The target is the YfcL protein of Gammaproteobacteria: MNMIQQYEEKLSCLIDQMVETASDDELFAGGYLRGHISLSAAECELNGIASIDVMKEAVDTSIAQAQSELTPADQLIVKDMWQQLQSRTSV

The starting binder is a nanobody, numbered sequentially along its chain: EVQLLESGGGEVQPGGSLRLSCAASGFTISDYKMHWYRQAPGKQREWVSTISRSGSTEYASSVKGRFTISRDNAKNTLYLQMSSLRAEDTAVYYCAKFSYDEETRIIVIYWGQGTLVTVKP

Predicted structure:
């Protein structure tokens, strides 16, 4: 498993832990982020990218481009969860 | 099977009113947040309004004070009462349910077919 796939798996496991006893908002944020993380990881691999920093930037961009489909409250919850995930997987 | 069926769209004059309905089946609308979205020609689909499980409501700034979201739990139906309509409100209106997919563990969005609202000069 390459570095991008390993990072994606680590993020997925953390999301599962964070949403285990979650409110509807937290379950939503986890599922929403998982979709964007998976898309960004696939794009990195297709382009031959192995940098976790580049993958993080791809996730940031992917979320920013899709923000108009979220309520303001959901935008904040998603952003907060993404920041927590990055903090907990810091190298 | 989750199904959402919008109705009530049509042509109105500026300043007019319309009431949109979204008949839901396959789930109980009061167990979920329910949403209205709209998509104008050539633009991205945008959020309009939300009603929470408890009945709390939120609105996009562009429609606040003019639109009212509500539901009738006995009829399993979501509503959007629109008033003081403007040309910029011309769009296809969709109701939506966000669902967590247990198999993939991602969010799946269920959309209706949409109902067209046209505000004419």
């Amino acid at each position: 498993m390459n570095m991008i796939q390993q990072y994606e798996e680590k993020l997925s496991c953390l999301i599962d832990q964070m949403v285990e006893t979650a409110s509807d908002d937290e379950l939503f944020a986890g599922g929403y982020l998982r979709g964007h993380i998976s898309l960004s990881a696939a794009e990195c691999e297709l382009n031959g990218i192995a940098s976790i920093d580049v993958m993080k930037e791809a996730v940031d961009t992917s979320i920013a481009q899709a923000q108009s489909e979220l309520t303001p409250a959901d935008q904040l919850i998603v952003k907060d969860m993404w920041q927590q995930l990055q903090s907990r997987t810091s190298v | 099977e989750v199904q959402l069926l919008e109705s009530g769209g049509g042509e109105v004059q500026p300043g007019g009113s319309l009431r949109l309905s979204c008949a839901a089946s396959g789930f109980t609308i009061s167990d979920y947040k329910m949403h209205w979205y709209r998509q104008a020609p050539g633009k991205q689909r945008e959020w309009v309004s939300t009603i929470s499980r408890s009945g709390s409501t939120e609105y996009a700034s562009s429609v606040k004070g003019r639109f009212t979201i509500s539901r009738d739990n006995a009829k399993n139906t979501l509503y959007l009462q629109m008033s003081s309509l403007r040309a910029e409100d011309t769009a296809v209106y969709y109701c939506a349910k966000f669902s967590y997919d247990e198999e993939t563990r991602i969010i799946v969005i269920y959309w209706g077919q949409g109902t067209l609202v046209t505000v004419k000069p």

Every structure and every shift in binding here is computed, not measured.

Q: Before I put p.Ile106Phe on the order sheet, tell me: does it hurt binding?

A: No, it is predicted to be essentially neutral. The starting binder has no reliable placement on the target. Phe106, in its CDR3 loop, rests against target Arg34, Gly35 and Ser38, yet brings no clear gain. The start remains the template, the best design so far.

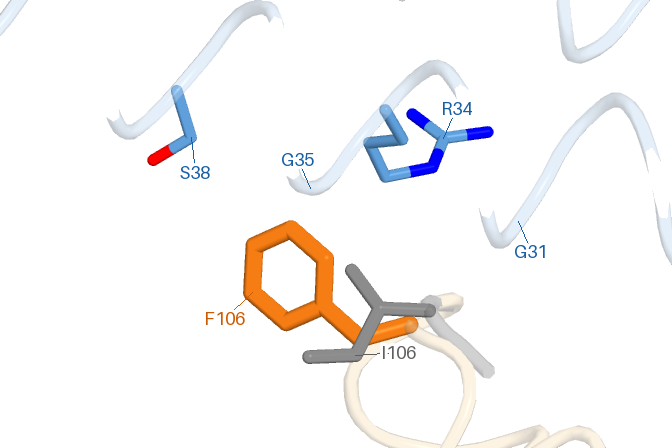
p.Ile106Phe is shown with the old side chain gray, the new one orange, and target Gly31, Arg34, Gly35 and Ser38 blue. The close-ups each come from a single predicted structure, whose polar contacts are dashed; only those that persist from model to model count as bonds in the text.

Q: If you try p.Phe98His with p.Arg105Lys, what do you anticipate?

A: A predicted decline, so the template stays. Neither design docks convincingly, and neither CDR3 change can be blamed alone.

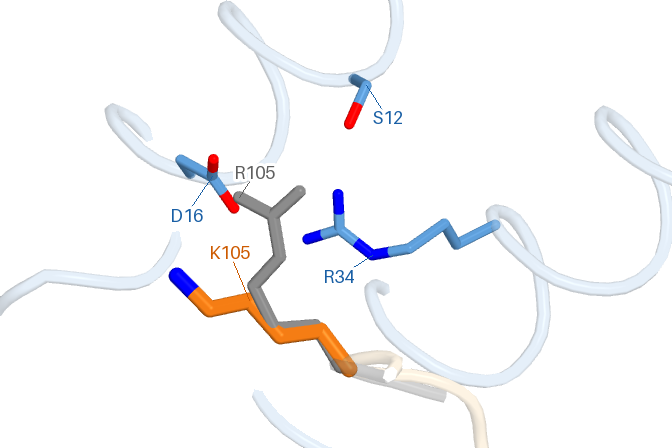
p.Arg105Lys is shown with target Ser12, Asp16 and Arg34.

Q: Does p.Ile106Tyr help or hurt?

A: Neither, by prediction. The placement remains uncertain, and this second aromatic ring at 106 is also left behind.

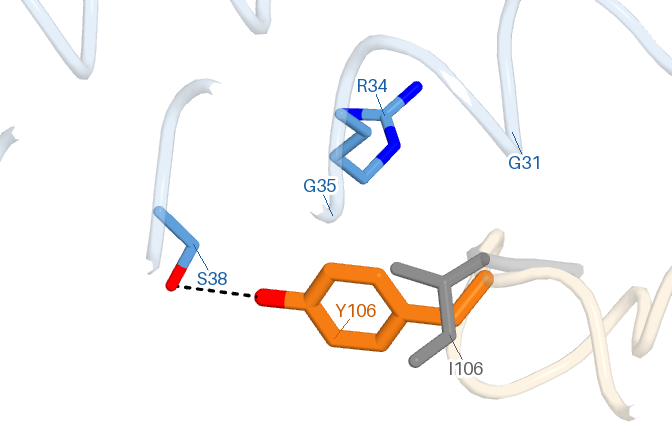
p.Ile106Tyr is shown with target Arg34, Gly35 and Ser38.

Q: I'm deciding whether to order p.Tyr100Ala. Should it bind better or worse than the template?

A: Worse; predicted binding drops, and Tyr100 stays. Trimming this CDR3 ring to a methyl may remove useful surface, though there are no trustworthy contacts to check.

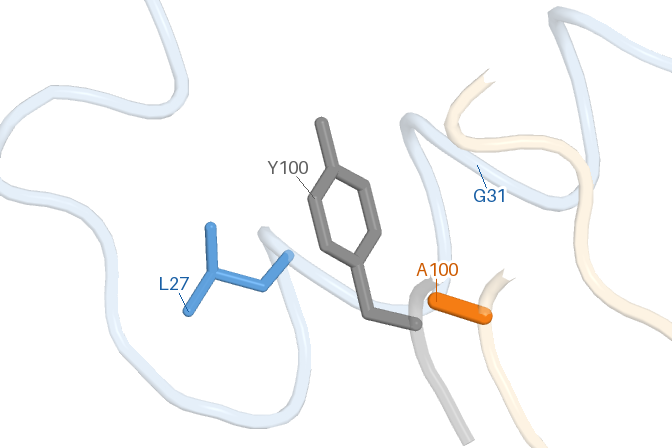
p.Tyr100Ala is shown with target Leu27 and Gly31.

Q: True or false: p.Ile107Leu changes binding very little.

A: False; predicted binding improves, and this variant becomes the template. The binder now has a definite placement. Leu107, in CDR3, nestles against target Phe28, Gly31 and Tyr32, and its backbone hydrogen-bonds to that of Gly31. Leucine branches farther from the backbone than isoleucine, which may ease its approach to the helix where glycine leaves room.

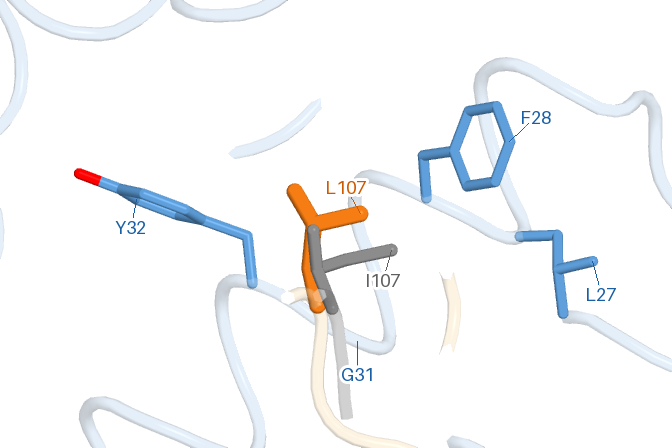
p.Ile107Leu is shown with target Phe28, Gly31 and Tyr32.

Q: Before I order p.Ser52Arg, does it hurt binding?

A: No, it is predicted to help, and it joins the template. Ser52, in CDR2, has no lasting partner, whereas the long, positive arginine forms a salt bridge with target Asp25, the likely source of the gain. Binder Lys33 and Phe98 also come to lie against target Phe28.

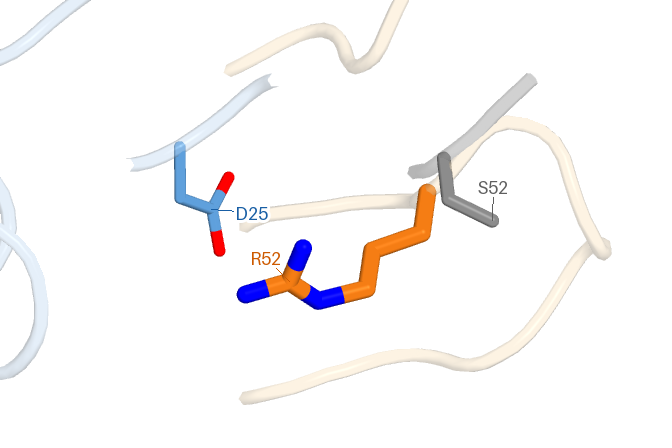
p.Ser52Arg is shown with target Asp25.

Q: What do you anticipate from p.Phe98His with p.Arg105Lys on this template?

A: Essentially no predicted change, so the pair is not adopted. Like phenylalanine, binder His98 touches target Phe28 and Leu70, and it adds a hydrogen bond to the target's Glu69 backbone. Binder Lys105 keeps arginine's salt bridge to target Asp16 and its hold on Arg34, but loses both the packing against Asp16 and the close approach to Arg34's like charge. Gains and losses may cancel.

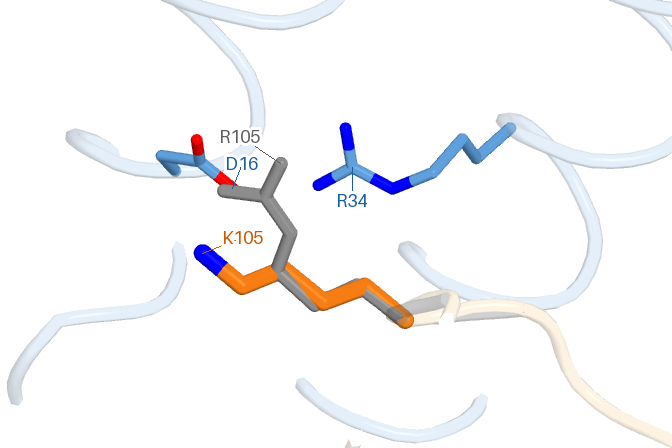
p.Arg105Lys is shown with target Asp16 and Arg34.

Q: Does p.Arg53Lys with p.Phe98His help or hurt?

A: It helps, by prediction, and both enter the template. In CDR2, Lys53 preserves arginine's salt bridge to target Asp24. Binder His98 again keeps the ring contacts while its polar nitrogen reaches the target's Glu69 backbone. Framework Tyr37 gains contact with target Leu70, and binder Arg105 stops packing against target Asp16 but keeps the salt bridge. Neither change can take sole credit.

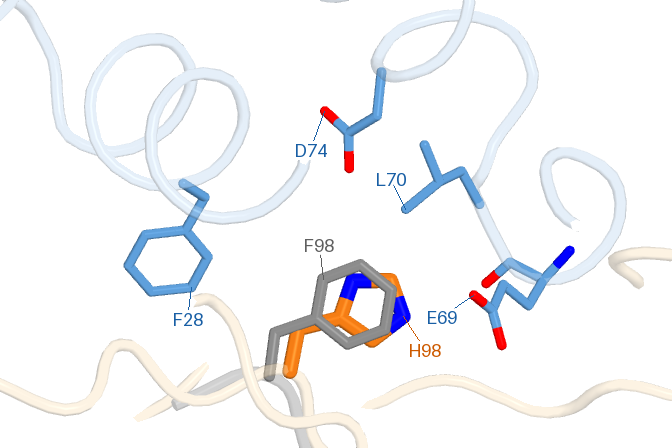
p.Phe98His is shown with target Phe28, Glu69, Leu70 and Asp74.

Q: I'm considering p.Arg105Gly. Should it bind better or worse than the template?

A: Far worse, by prediction, so Arg105 stays. Glycine retains the backbone hydrogen bond to target Arg34, but has no side chain to lean on that residue or pair with target Asp16. Binder Tyr37, Gln44 and His98 also lose contacts along target residues 68 to 70, suggesting a wider loosening.

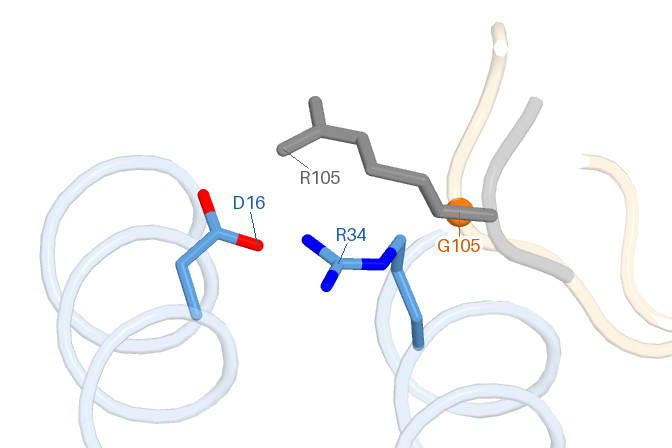
p.Arg105Gly is shown with target Asp16 and Arg34.

Q: True or false: p.Arg105Tyr changes binding very little.

A: False; predicted binding deteriorates sharply, and the template stands. The binder no longer docks reliably. Tyrosine is large but uncharged, so bulk apparently cannot replace the salt bridge to target Asp16.

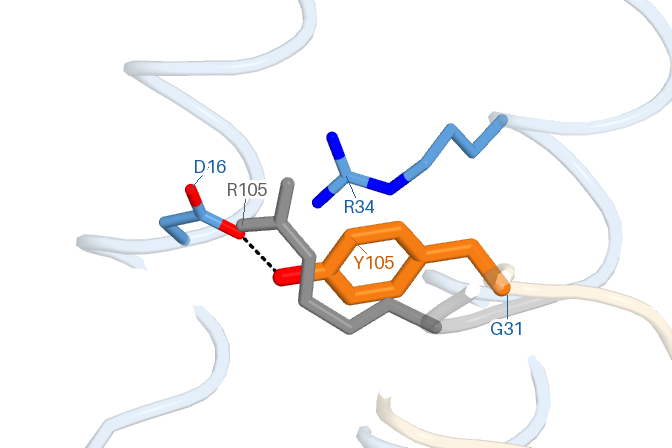
p.Arg105Tyr is shown with target Asp16, Gly31 and Arg34.

Q: Before I order p.Arg105Gly with p.Leu107Ile, does the pair hurt binding?

A: Yes, predicted binding suffers badly, and neither is kept. The variant gives up the charge facing target Asp16 and the leucine against target Phe28, and its placement becomes uncertain. The glycine already does heavy damage alone, so this says little about isoleucine.

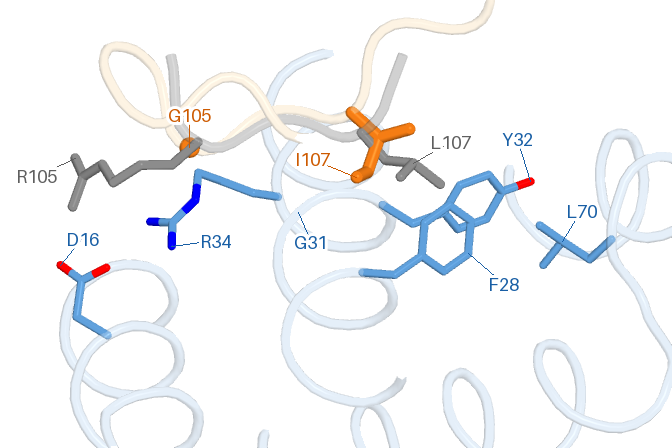
p.Arg105Gly and p.Leu107Ile are shown with target Asp16, Phe28, Tyr32 and Arg34.

Q: If you try p.Leu107Ile alone, what do you anticipate?

A: A steep predicted decline, so Leu107 stays. Isoleucine meets the same target residues and keeps the backbone hydrogen bond. However, binder Tyr37 and His98 leave target Leu70, and His98 loses its bond to target Glu69. Branching next to the backbone may shift how the whole binder sits.

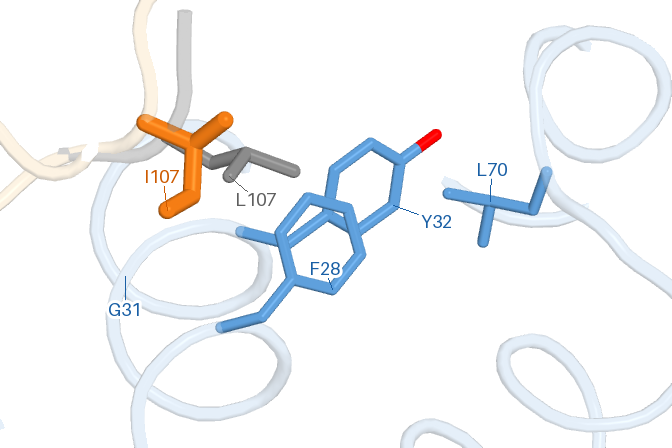
p.Leu107Ile is shown with target Phe28, Gly31, Tyr32 and Leu70.

Q: Does p.Ile106Gln help or hurt?

A: Neither, by prediction, and the template keeps isoleucine. Both side chains lie against target Arg34 and Gly35. With aromatic and polar replacements all roughly neutral, this position seems undemanding.

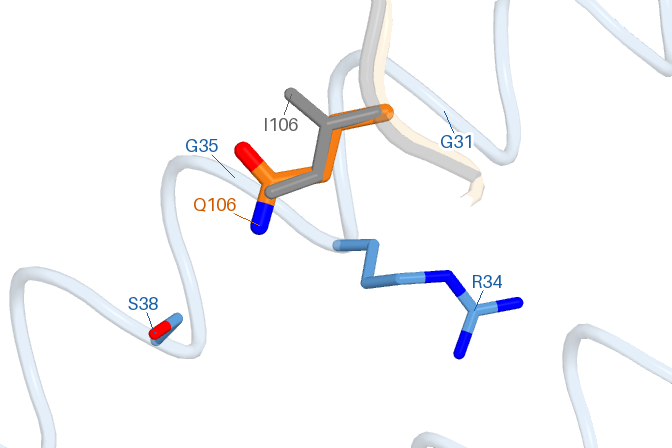
p.Ile106Gln is shown with target Arg34, Gly35 and Ser38.

Q: I'm deciding whether to order p.Arg105Pro. Better or worse than the template?

A: Much worse; predicted binding falls, and the variant is dropped. No dependable placement emerges. Proline cannot form the salt bridge to target Asp16, and its ring may also distort the binder backbone that bonds to target Arg34.

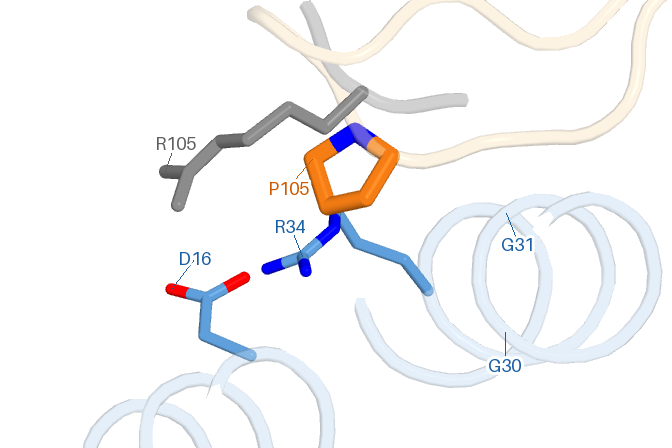
p.Arg105Pro is laid onto the template's pose, with target Asp16, Gly30, Gly31 and Arg34.

Q: True or false: p.Tyr100Phe changes binding very little.

A: False; predicted binding deteriorates greatly, and tyrosine stays. Either ring covers target Leu27, Phe28 and Gly31, yet with phenylalanine, binder His98 loses its contacts with target Phe28, Glu69 and Leu70. The hydroxyl has no evident hydrogen-bond partner on the target, so it may instead support the shape of CDR3.

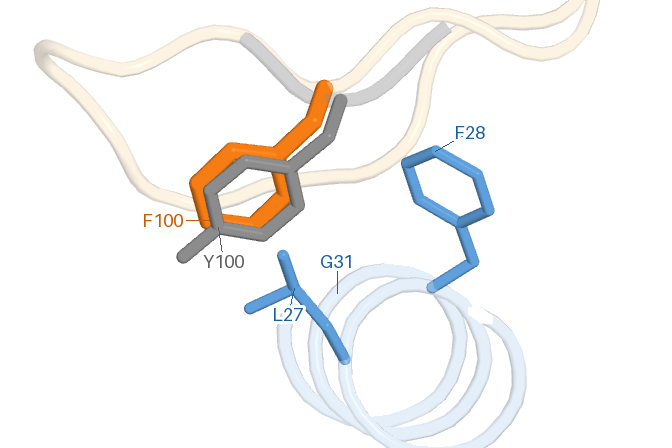
p.Tyr100Phe is shown with target Leu27, Phe28 and Gly31.

Q: Before p.Leu107Met goes on the order sheet, does it hurt binding?

A: No, it is predicted to be about neutral, and the template keeps leucine. Methionine preserves leucine's contacts and reaches target Leu70 too, while binder His98 slips off target Phe28. This fits the idea that 107 suits a hydrophobic side chain with no branch beside the backbone.

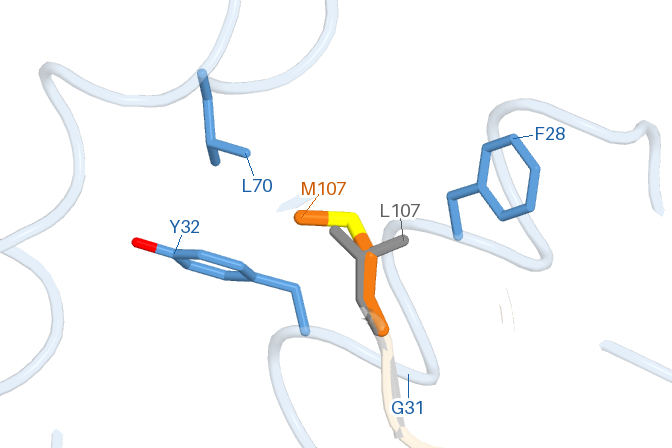
p.Leu107Met is shown with target Phe28, Gly31, Tyr32 and Leu70.

Q: If you try p.Ser99Ile, what do you anticipate?

A: A large predicted decline, so serine stays. Ser99, in CDR3, only grazes target Phe28, and isoleucine finds no stable partner. Binder His98 loses target Glu69 and Leu70, and framework Gln44 loses target Ser68. The bulkier residue probably acts indirectly, by disturbing the loop.

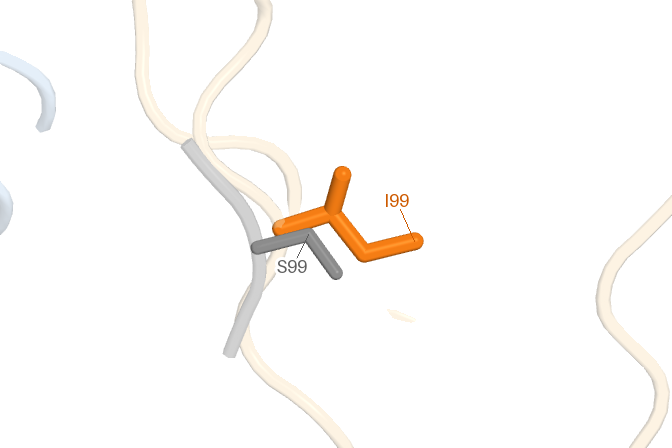
p.Ser99Ile is shown with no target residue near enough to draw.

Q: Does p.Tyr32Asn in the binder help or hurt?

A: It helps, by prediction, and joins the template. Neither residue at this CDR1 position touches the target consistently, so the contacts do not explain the gain.

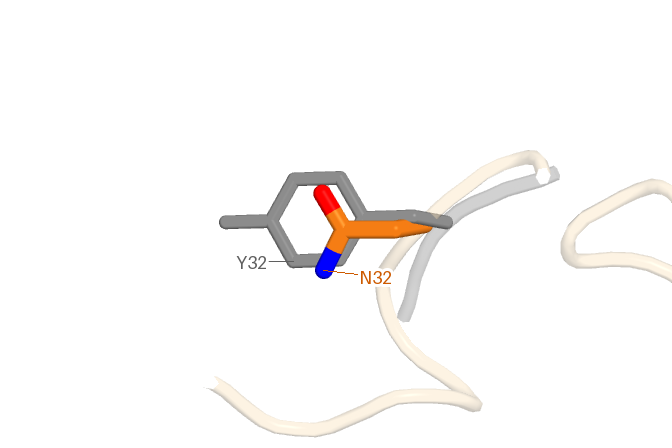
p.Tyr32Asn is shown with no target residue near enough to draw.

The best design carries p.Tyr32Asn, p.Ser52Arg, p.Arg53Lys, p.Phe98His and p.Ile107Leu. It has a confidently modelled interface and is predicted to bind far better than the start: EVQLLESGGGEVQPGGSLRLSCAASGFTISDNKMHWYRQAPGKQREWVSTIRKSGSTEYASSVKGRFTISRDNAKNTLYLQMSSLRAEDTAVYYCAKHSYDEETRILVIYWGQGTLVTVKP

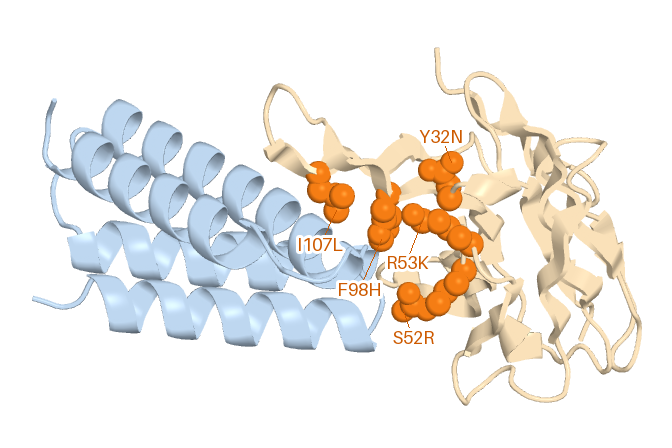
The final complex is shown with the target pale blue, the binder pale orange and the changed side chains as orange spheres.

What, then, does YfcL want from a binder? The predictions favor close packing on the target helix around Phe28 and Gly31, supplied by binder Tyr100 and by leucine or methionine at 107. They favor positive side chains opposite the target's aspartates: binder Arg105 for Asp16, Arg52 for Asp25, Lys53 for Asp24, and Lys33 for Asp25 and Asp74. Lysine can also make the bridge from 105, though it appears only alongside another change.

Binder His98 offers a ring for target Phe28 and Leu70 and a hydrogen bond to the Glu69 backbone. Binder Tyr37, Gln44, Arg45, Trp47, Ile109 and Trp111 line target residues 68 to 72, although their preferences are untested. Binder position 106 is permissive, and binder position 32 does better with asparagine than tyrosine.

The predictions argue against removing the binder's charge at 105, returning to isoleucine at 107, trimming Tyr100 even by its hydroxyl, or putting a bulky isoleucine at 99. Even a change that keeps its own contacts can cost those of its neighbors.